# How a nanobody meets a Vibrio quinol monooxygenase

The target is a putative quinol monooxygenase from Vibrio, and the sequence may be one domain of it. The binder is a nanobody, a single antibody domain that reaches its target mainly through three loops, CDR1 to CDR3. Every structure here is modelled, and every change in binding is a computer prediction, not a laboratory observation.

Target sequence: MSEKTLTCVAVFAAREGKAQQLKEILDNLVIHTRKEPGCLSYEVFTSTENNQRFLVNELYKSKADFEYHSNTPYLKALQRELPKLAEEADIRTY

Starting nanobody sequence: EVQLVESGGGLVQAGGSLRLSCAASGRISPIFPMGWFRQAPGKERTFVARIRGSDGSTYYADSVKGRFTISRDNAKNTVYLQMNSLKPEDTAIYYCAAGLLVLNEGFAGYWGQGTQVTVSS

The two are predicted to dock like this:
Amino acid sequence: MSEKTLTCVAVFAAREGKAQQLKEILDNLVIHTRKEPGCLSYEVFTSTENNQRFLVNELYKSKADFEYHSNTPYLKALQRELPKLAEEADIRTY
Amino acid sequence: EVQLVESGGGLVQAGGSLRLSCAASGRISPIFPMGWFRQAPGKERTFVARIRGSDGSTYYADSVKGRFTISRDNAKNTVYLQMNSLKPEDTAIYYCAAGLLVLNEGFAGYWGQGTQVTVSS
């Protein structure tokens, strides 16, 4: 049996006035993450009910590939900036 | 930048209890979860429990649900793991974790050095 794919779903709620900055950082993550050999898909969605809320749907070839993603400079940059930009972050893996 | 320091591990007989503590050297944003992972000899590190600072919601691995309770004191930058009804299978090094990716099977941004828990029969 080969390694299982891993799905990650992240939901972010931007702080008042910060939605554009948060979206720009997430859009930049799309560009970098899609270049990872282990990333099968990476898409950002904006809620139709609330333009302050974003969902990122991510698929990786394996848990090891998600681990690689989690240690990239652009993911570390997100972690440094996120408290300034978001009031909620809910990330789950499956 | 942030250091996590675990304490409270030790040797305990099966059926007993231990309380683990993890103090952070600096403030951890409420949007980031804190949690616990464990690593038994010769095995991969696995998720135990996490708690979100913003709303206090908790999540547990199936193997510990009902026996372990995670709690968080934001004023002290400390997370706790109350471990009851301990079994020999709970023997492991327990690691505190904090950050965006403290997930069921993901990684945290910050890890502690670990504290040994040994459960004898």

## How the starting design sits

In the starting model, CDR1 lies by the end of a target helix: Ser29 and Phe32 touch the target's Pro83, and Ile31 rests against its Leu82 and Glu87. In CDR2, Arg52 forms a salt bridge with the target's Asp90, while Arg50 sits near Arg92, a like charge.

CDR3 covers the most ground. Leu100 reaches the target's Gln79, Leu82 and Ile91, and its backbone hydrogen-bonds to Gln79. Leu101 touches Ser70 and Ile91, Leu103 touches Phe66 and Ile91, and Phe107 lies on Glu67. This design is the first parent. Each mutant is compared with the current parent and replaces it only if its predicted binding is better.

## CDR1 beside Leu82 and Pro83

The first mutant carries isoleucine 31 to valine in CDR1. How does this substitution affect predicted binding?

Prediction: binding is reduced, and the parent stays. Ile31 touches the target's Leu82 and Glu87, but the model gives Val31 no dependable placement. Valine is smaller, so it may fill the space beside Leu82 less well.

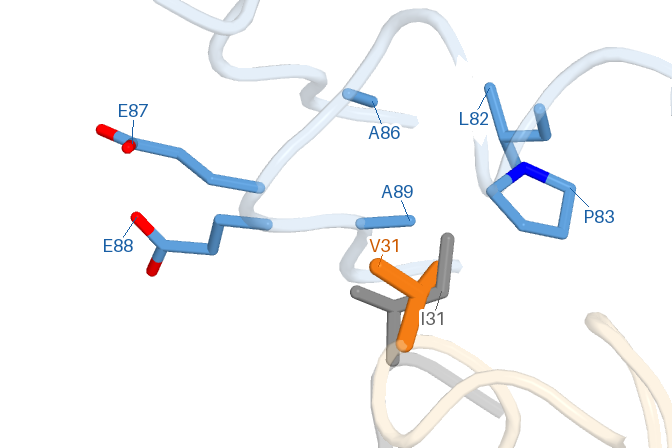
Isoleucine 31 to valine, with the old side chain in gray, the new one in orange and target residues including Leu82 and Glu87 in blue. Throughout, dashed lines are the polar contacts of just the one model drawn; some don't hold up in repeat predictions, and the text doesn't count them.

What if the same residue changes from isoleucine 31 to threonine?

Prediction: computed binding goes down sharply, so the parent is kept. The contacts with the target's Leu82 and Glu87 are no longer reliably modelled. Threonine is both smaller and more polar than isoleucine, a likely handicap beside a nonpolar leucine.

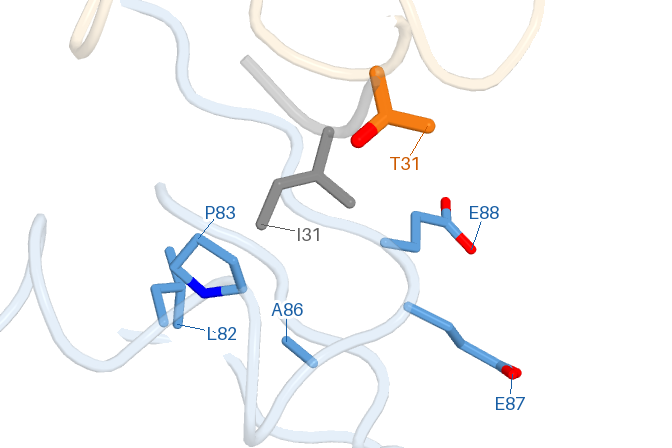
Isoleucine 31 to threonine, laid onto the earlier design's pose, near the target's Leu82 and Glu87.

Two positions earlier in CDR1, the next mutant has serine 29 to arginine. Does it bind more tightly or more weakly?

Prediction: far more weakly, and the parent remains. Ser29 is a small residue against the target's Pro83, and the model cannot place Arg29 with confidence. A long, charged side chain probably suits this spot poorly.

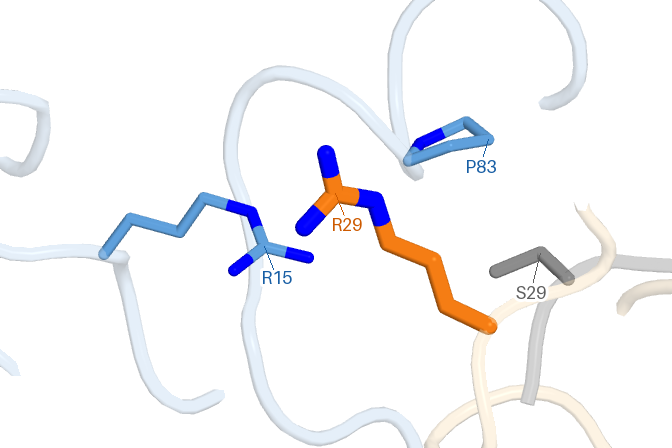
Serine 29 to arginine, with the target's Arg15 and Pro83.

## CDR3 along the helix and the strand

Near the end of CDR3, a mutant carries glycine 109 to serine. What happens to predicted binding?

Prediction: it is improved, and this mutant becomes the parent. Gly109 makes only slight contact with the target's Gln79, whereas Ser109 hydrogen-bonds to it. Tyr110 also gains a hydrogen bond to Gln79, and Glu105 gains one to the target's Thr93. A small polar side chain beside a polar glutamine plausibly helps.

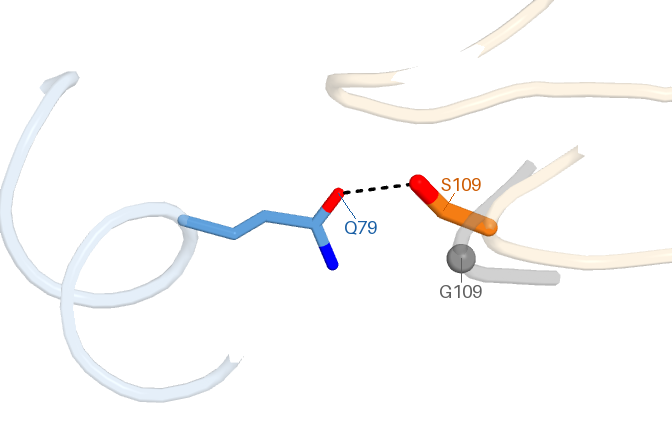
Glycine 109 to serine, with the target's Gln79.

Now two substitutions come together in CDR3: leucine 100 to isoleucine and leucine 101 to methionine. Where does binding go?

Prediction: sharply down, leaving the parent in place. Ile100 keeps all of Leu100's listed contacts, with the target's Leu78, Gln79, Leu82 and Ile91. Met101 gives up Ile91 for Phe66 and Leu75 while holding Ser70. These contacts do not explain so large a loss, and this mutant alone cannot divide the blame.

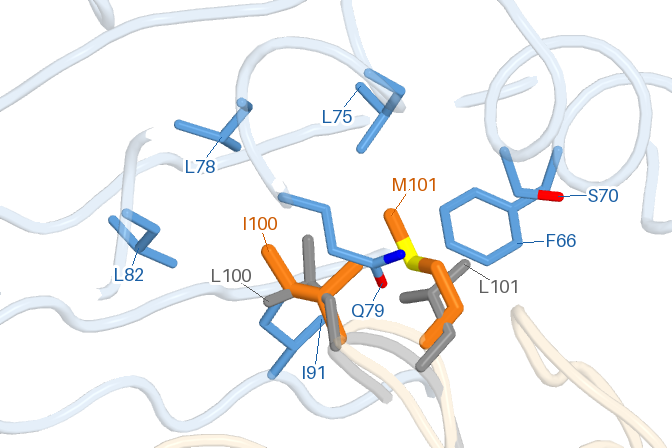
Leucine 100 to isoleucine and leucine 101 to methionine, with target residues including Phe66, Ser70, Gln79 and Ile91.

At the start of the same stretch, consider glycine 99 to histidine. Is binding changed?

Prediction: it is greatly reduced, and the parent is unchanged. Gly99 only grazes the target's Gln79, and His99 has no trustworthy position in the model. The added bulk may be hard to fit here.

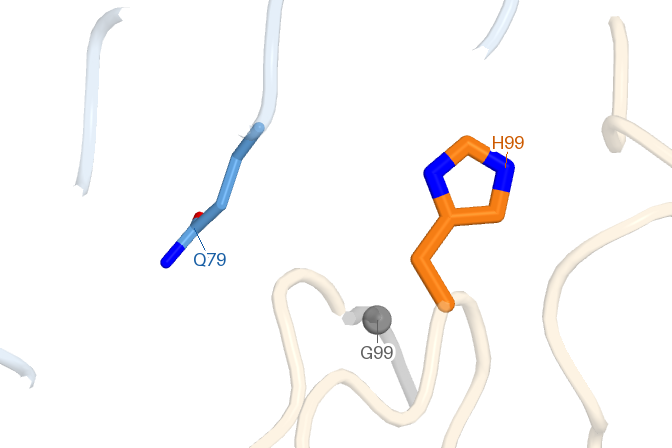
Glycine 99 to histidine, with the target's Gln79.

Further along CDR3, a mutant has phenylalanine 107 to aspartate. What does this do?

Prediction: computed binding falls steeply, so the parent stands. Phe107 lies against the target's Lys63, Phe66 and Glu67, and Asp107 cannot be placed reliably there. Aspartate is not aromatic or greasy, and it shares Glu67's negative charge, which probably counts against it.

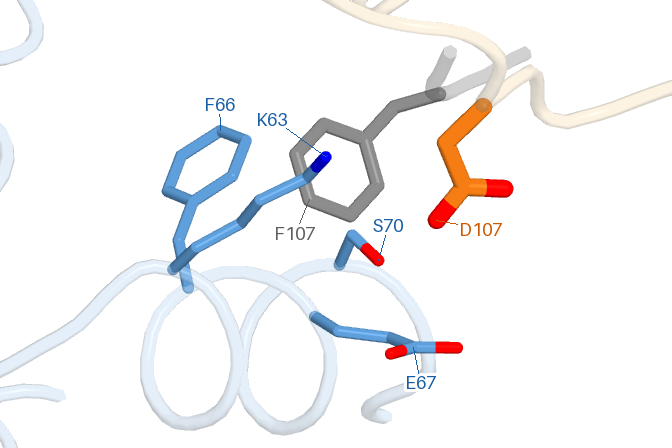
Phenylalanine 107 to aspartate, laid onto the earlier design's pose, near the target's Lys63, Phe66 and Glu67.

Leucine 100 to isoleucine now appears as a single substitution. How does it fare?

Prediction: this mutant is expected to bind much more weakly, and the parent is retained. It shows that the change at 100 is enough by itself for a large loss, though it leaves methionine 101's share unknown. Here Ile100 has no confident placement. Since the two side chains match in size and greasiness, the site may be sensitive to shape.

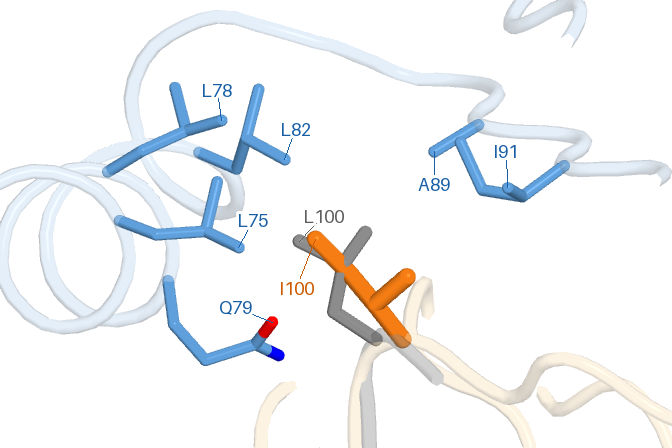
Leucine 100 to isoleucine, with target residues including Leu78, Gln79, Leu82 and Ile91.

Another pair follows in CDR3: leucine 100 to asparagine with leucine 103 to valine. Up or down?

Prediction: far down, with no change of parent. Neither new side chain is confidently positioned, so the parent's contacts with the target's Leu78, Leu82, Phe66 and Ile91 are all in doubt. Polar asparagine is a likely misfit among nonpolar residues, but the pair does not separate the two effects.

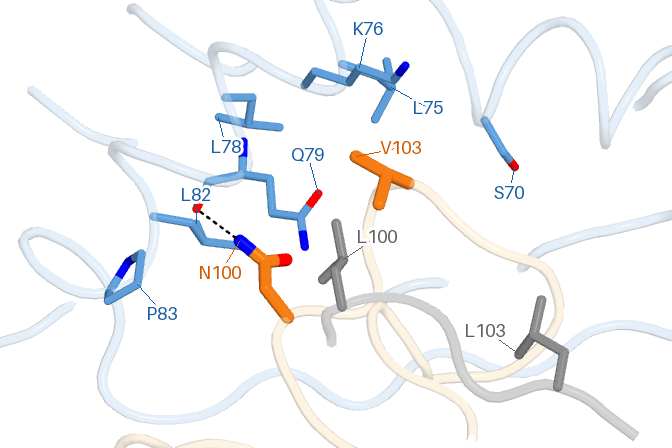
Leucine 100 to asparagine and leucine 103 to valine, with target residues including Leu78, Gln79 and Leu82.

## CDR1 revisited

Back in CDR1, one mutant combines serine 29 to leucine and isoleucine 31 to asparagine. What is the result?

Prediction: binding is strongly reduced, and the parent holds. Ser29's contact with the target's Pro83 and Ile31's contacts with Leu82, Ala86 and Glu87 are not dependably replaced. Asparagine's polarity may suit Leu82 badly, and leucine may be too bulky at 29; the two are not told apart.

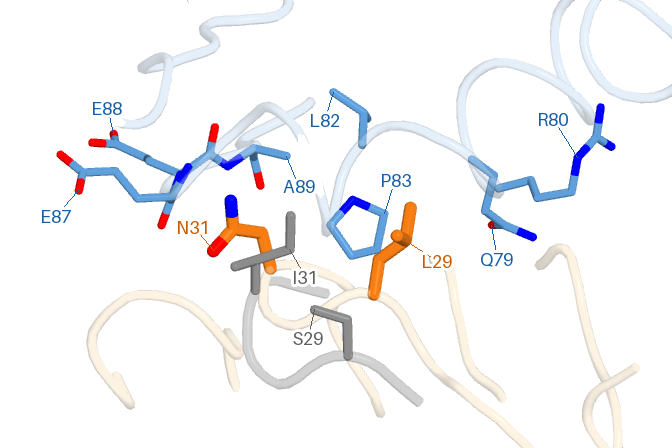
Serine 29 to leucine and isoleucine 31 to asparagine, laid onto the earlier design's pose, near the target's Leu82, Pro83 and Glu87.

## CDR3 from Leu101 to Tyr110

The next mutant joins leucine 101 to tyrosine and tyrosine 110 to glycine, at opposite ends of CDR3. Does binding shift?

Prediction: it is essentially unchanged, and the parent is not replaced. Tyr101 keeps the target's Ser70 and Ile91 and adds Phe66, Leu75 and Gln79. Gly110, however, loses the hydrogen bond to Gln79, and Ser109 loses its own. The gains and losses may roughly cancel.

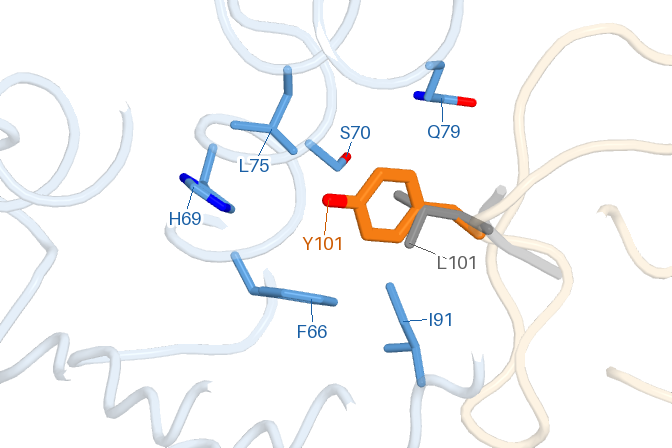
Leucine 101 to tyrosine, with target residues including Phe66, Ser70, Leu75, Gln79 and Ile91.

Two CDR3 residues are now trimmed together: leucine 103 to valine and phenylalanine 107 to valine. How does the pair score against its parent?

Prediction: it is predicted to bind more tightly, so both valines are carried forward with Ser109. Val103 leaves the target's Phe66 and Ile91 for Thr93, and Val107 keeps Phe66 and Glu67 but not Lys63. Elsewhere, Arg52 gains a salt bridge with Glu88, Leu101 reaches Phe66, and Glu105 touches Leu6. The smaller side chains may let the loop settle differently, though neither can be credited alone.

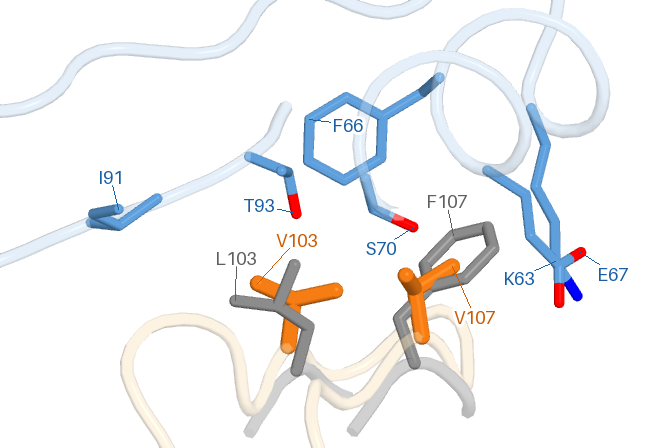
Leucine 103 to valine and phenylalanine 107 to valine, with target residues including Phe66, Glu67, Ile91 and Thr93.

On this parent, consider leucine 100 to arginine. What follows?

Prediction: computed binding drops heavily, and the parent is kept. Leu100 sits among the target's Leu78, Gln79, Leu82 and Ile91, but Arg100 finds no reliable position. A charged side chain is probably costly in such nonpolar company.

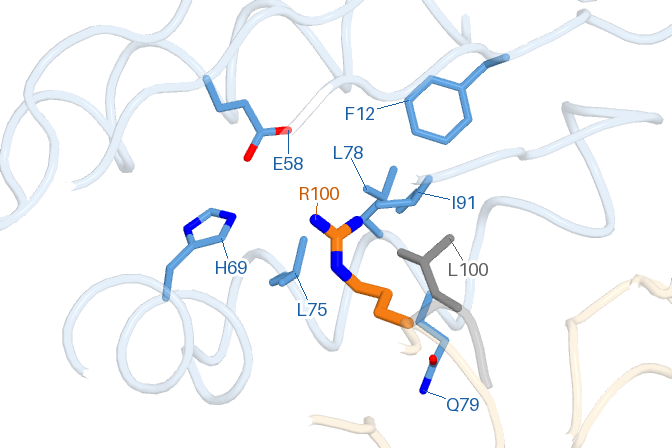
Leucine 100 to arginine, laid onto the earlier design's pose, near target residues including Leu78, Gln79 and Ile91.

Next door, the substitution is glycine 99 to glutamate. Is it tolerated?

Prediction: no, binding is much reduced and the parent stays. Gly99 has only a light contact with the target's Gln79, and Glu99 is not confidently placed. As with histidine, added size is a plausible problem.

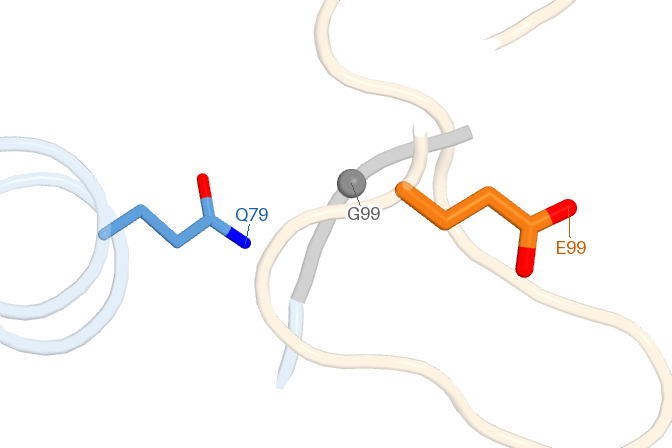
Glycine 99 to glutamate, with the target's Gln79.

## CDR1 and CDR3 changed together

One mutant pairs isoleucine 31 to threonine with valine 107 to phenylalanine, across two loops. Which way does binding move?

Prediction: steeply down, so Ile31 and Val107 remain in the parent. Neither replacement is reliably placed against its old neighbors, the target's Leu82, Ala86 and Glu87 for residue 31, and Phe66 and Glu67 for residue 107. Threonine's smaller, more polar side chain is a likely contributor, but phenylalanine's effect is not isolated.

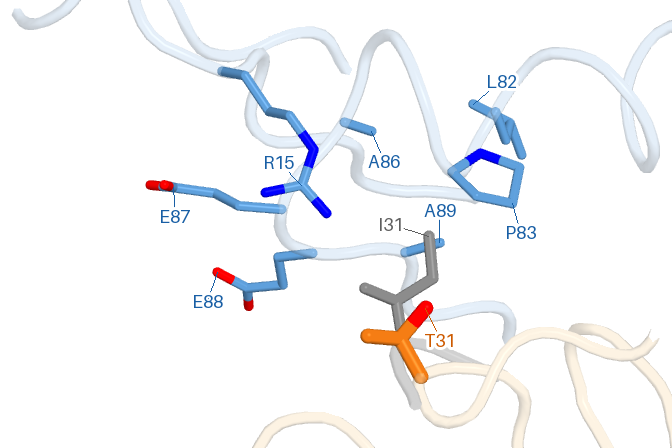
Isoleucine 31 to threonine, laid onto the earlier design's pose, near the target's Leu82, Ala86 and Glu87.

Isoleucine 31 to threonine also appears with tyrosine 110 to asparagine. What is predicted?

Prediction: this mutant binds far more weakly, and the parent is again unchanged. The model supports neither Ile31's old contacts nor Tyr110's hydrogen bond to the target's Gln79. Threonine may again be too small and polar, while asparagine's part stays unresolved.

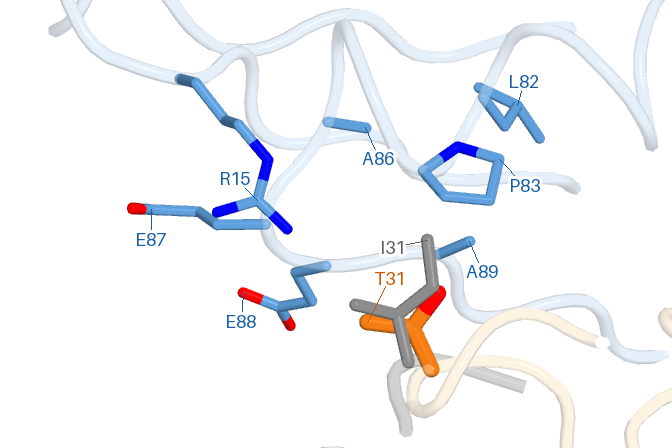
Isoleucine 31 to threonine, laid onto the earlier design's pose, near the target's Leu82, Ala86 and Glu87.

## The final design and what this target wants

The overall best is the parent left standing, with Ser109, Val103 and Val107. Its predicted binding is far better than the starting design's, though confidence in the modelled interface is only moderate.

Final nanobody sequence: EVQLVESGGGLVQAGGSLRLSCAASGRISPIFPMGWFRQAPGKERTFVARIRGSDGSTYYADSVKGRFTISRDNAKNTVYLQMNSLKPEDTAIYYCAAGLLVVNEGVASYWGQGTQVTVSS

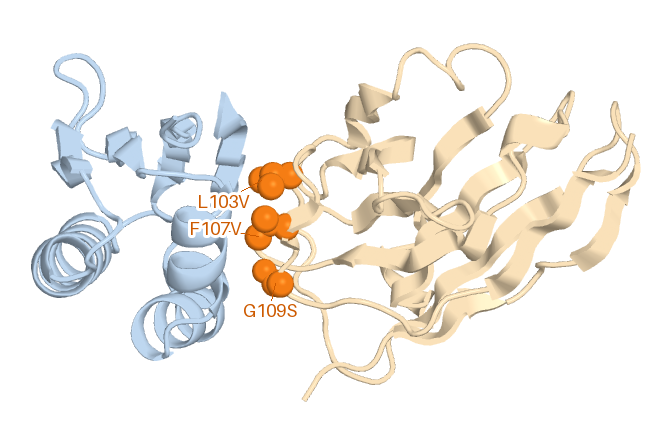
The whole final complex, with the target in pale blue, the binder in pale orange and the side chains that differ from the start as orange spheres.

The predictions favor a nonpolar anchor at each end of the contact. At binder position 100, leucine serves best beside the target's Leu78, Leu82 and Ile91; isoleucine, asparagine and arginine all accompany large losses. At 31, isoleucine is preferred against Leu82: valine costs less than threonine, and asparagine fails in company with another change.

Small residues are favored at 29, beside Pro83, and at 99, near Gln79. Position 109 favors a small polar serine that can hydrogen-bond to Gln79. Tyr110 makes a similar bond, but its worth is never tested alone.

At 107, a nonpolar side chain is favored near Phe66 and Glu67, and aspartate is best avoided. Valine at 103 and 107 helps as a pair, with the credit unshared. Position 101 seems more flexible, since tyrosine there, combined with glycine 110, leaves binding about level. Finally, Arg52 near the acidic Glu88 and Asp90, and Glu105 near Thr93, look worth keeping, although neither is tested by substitution.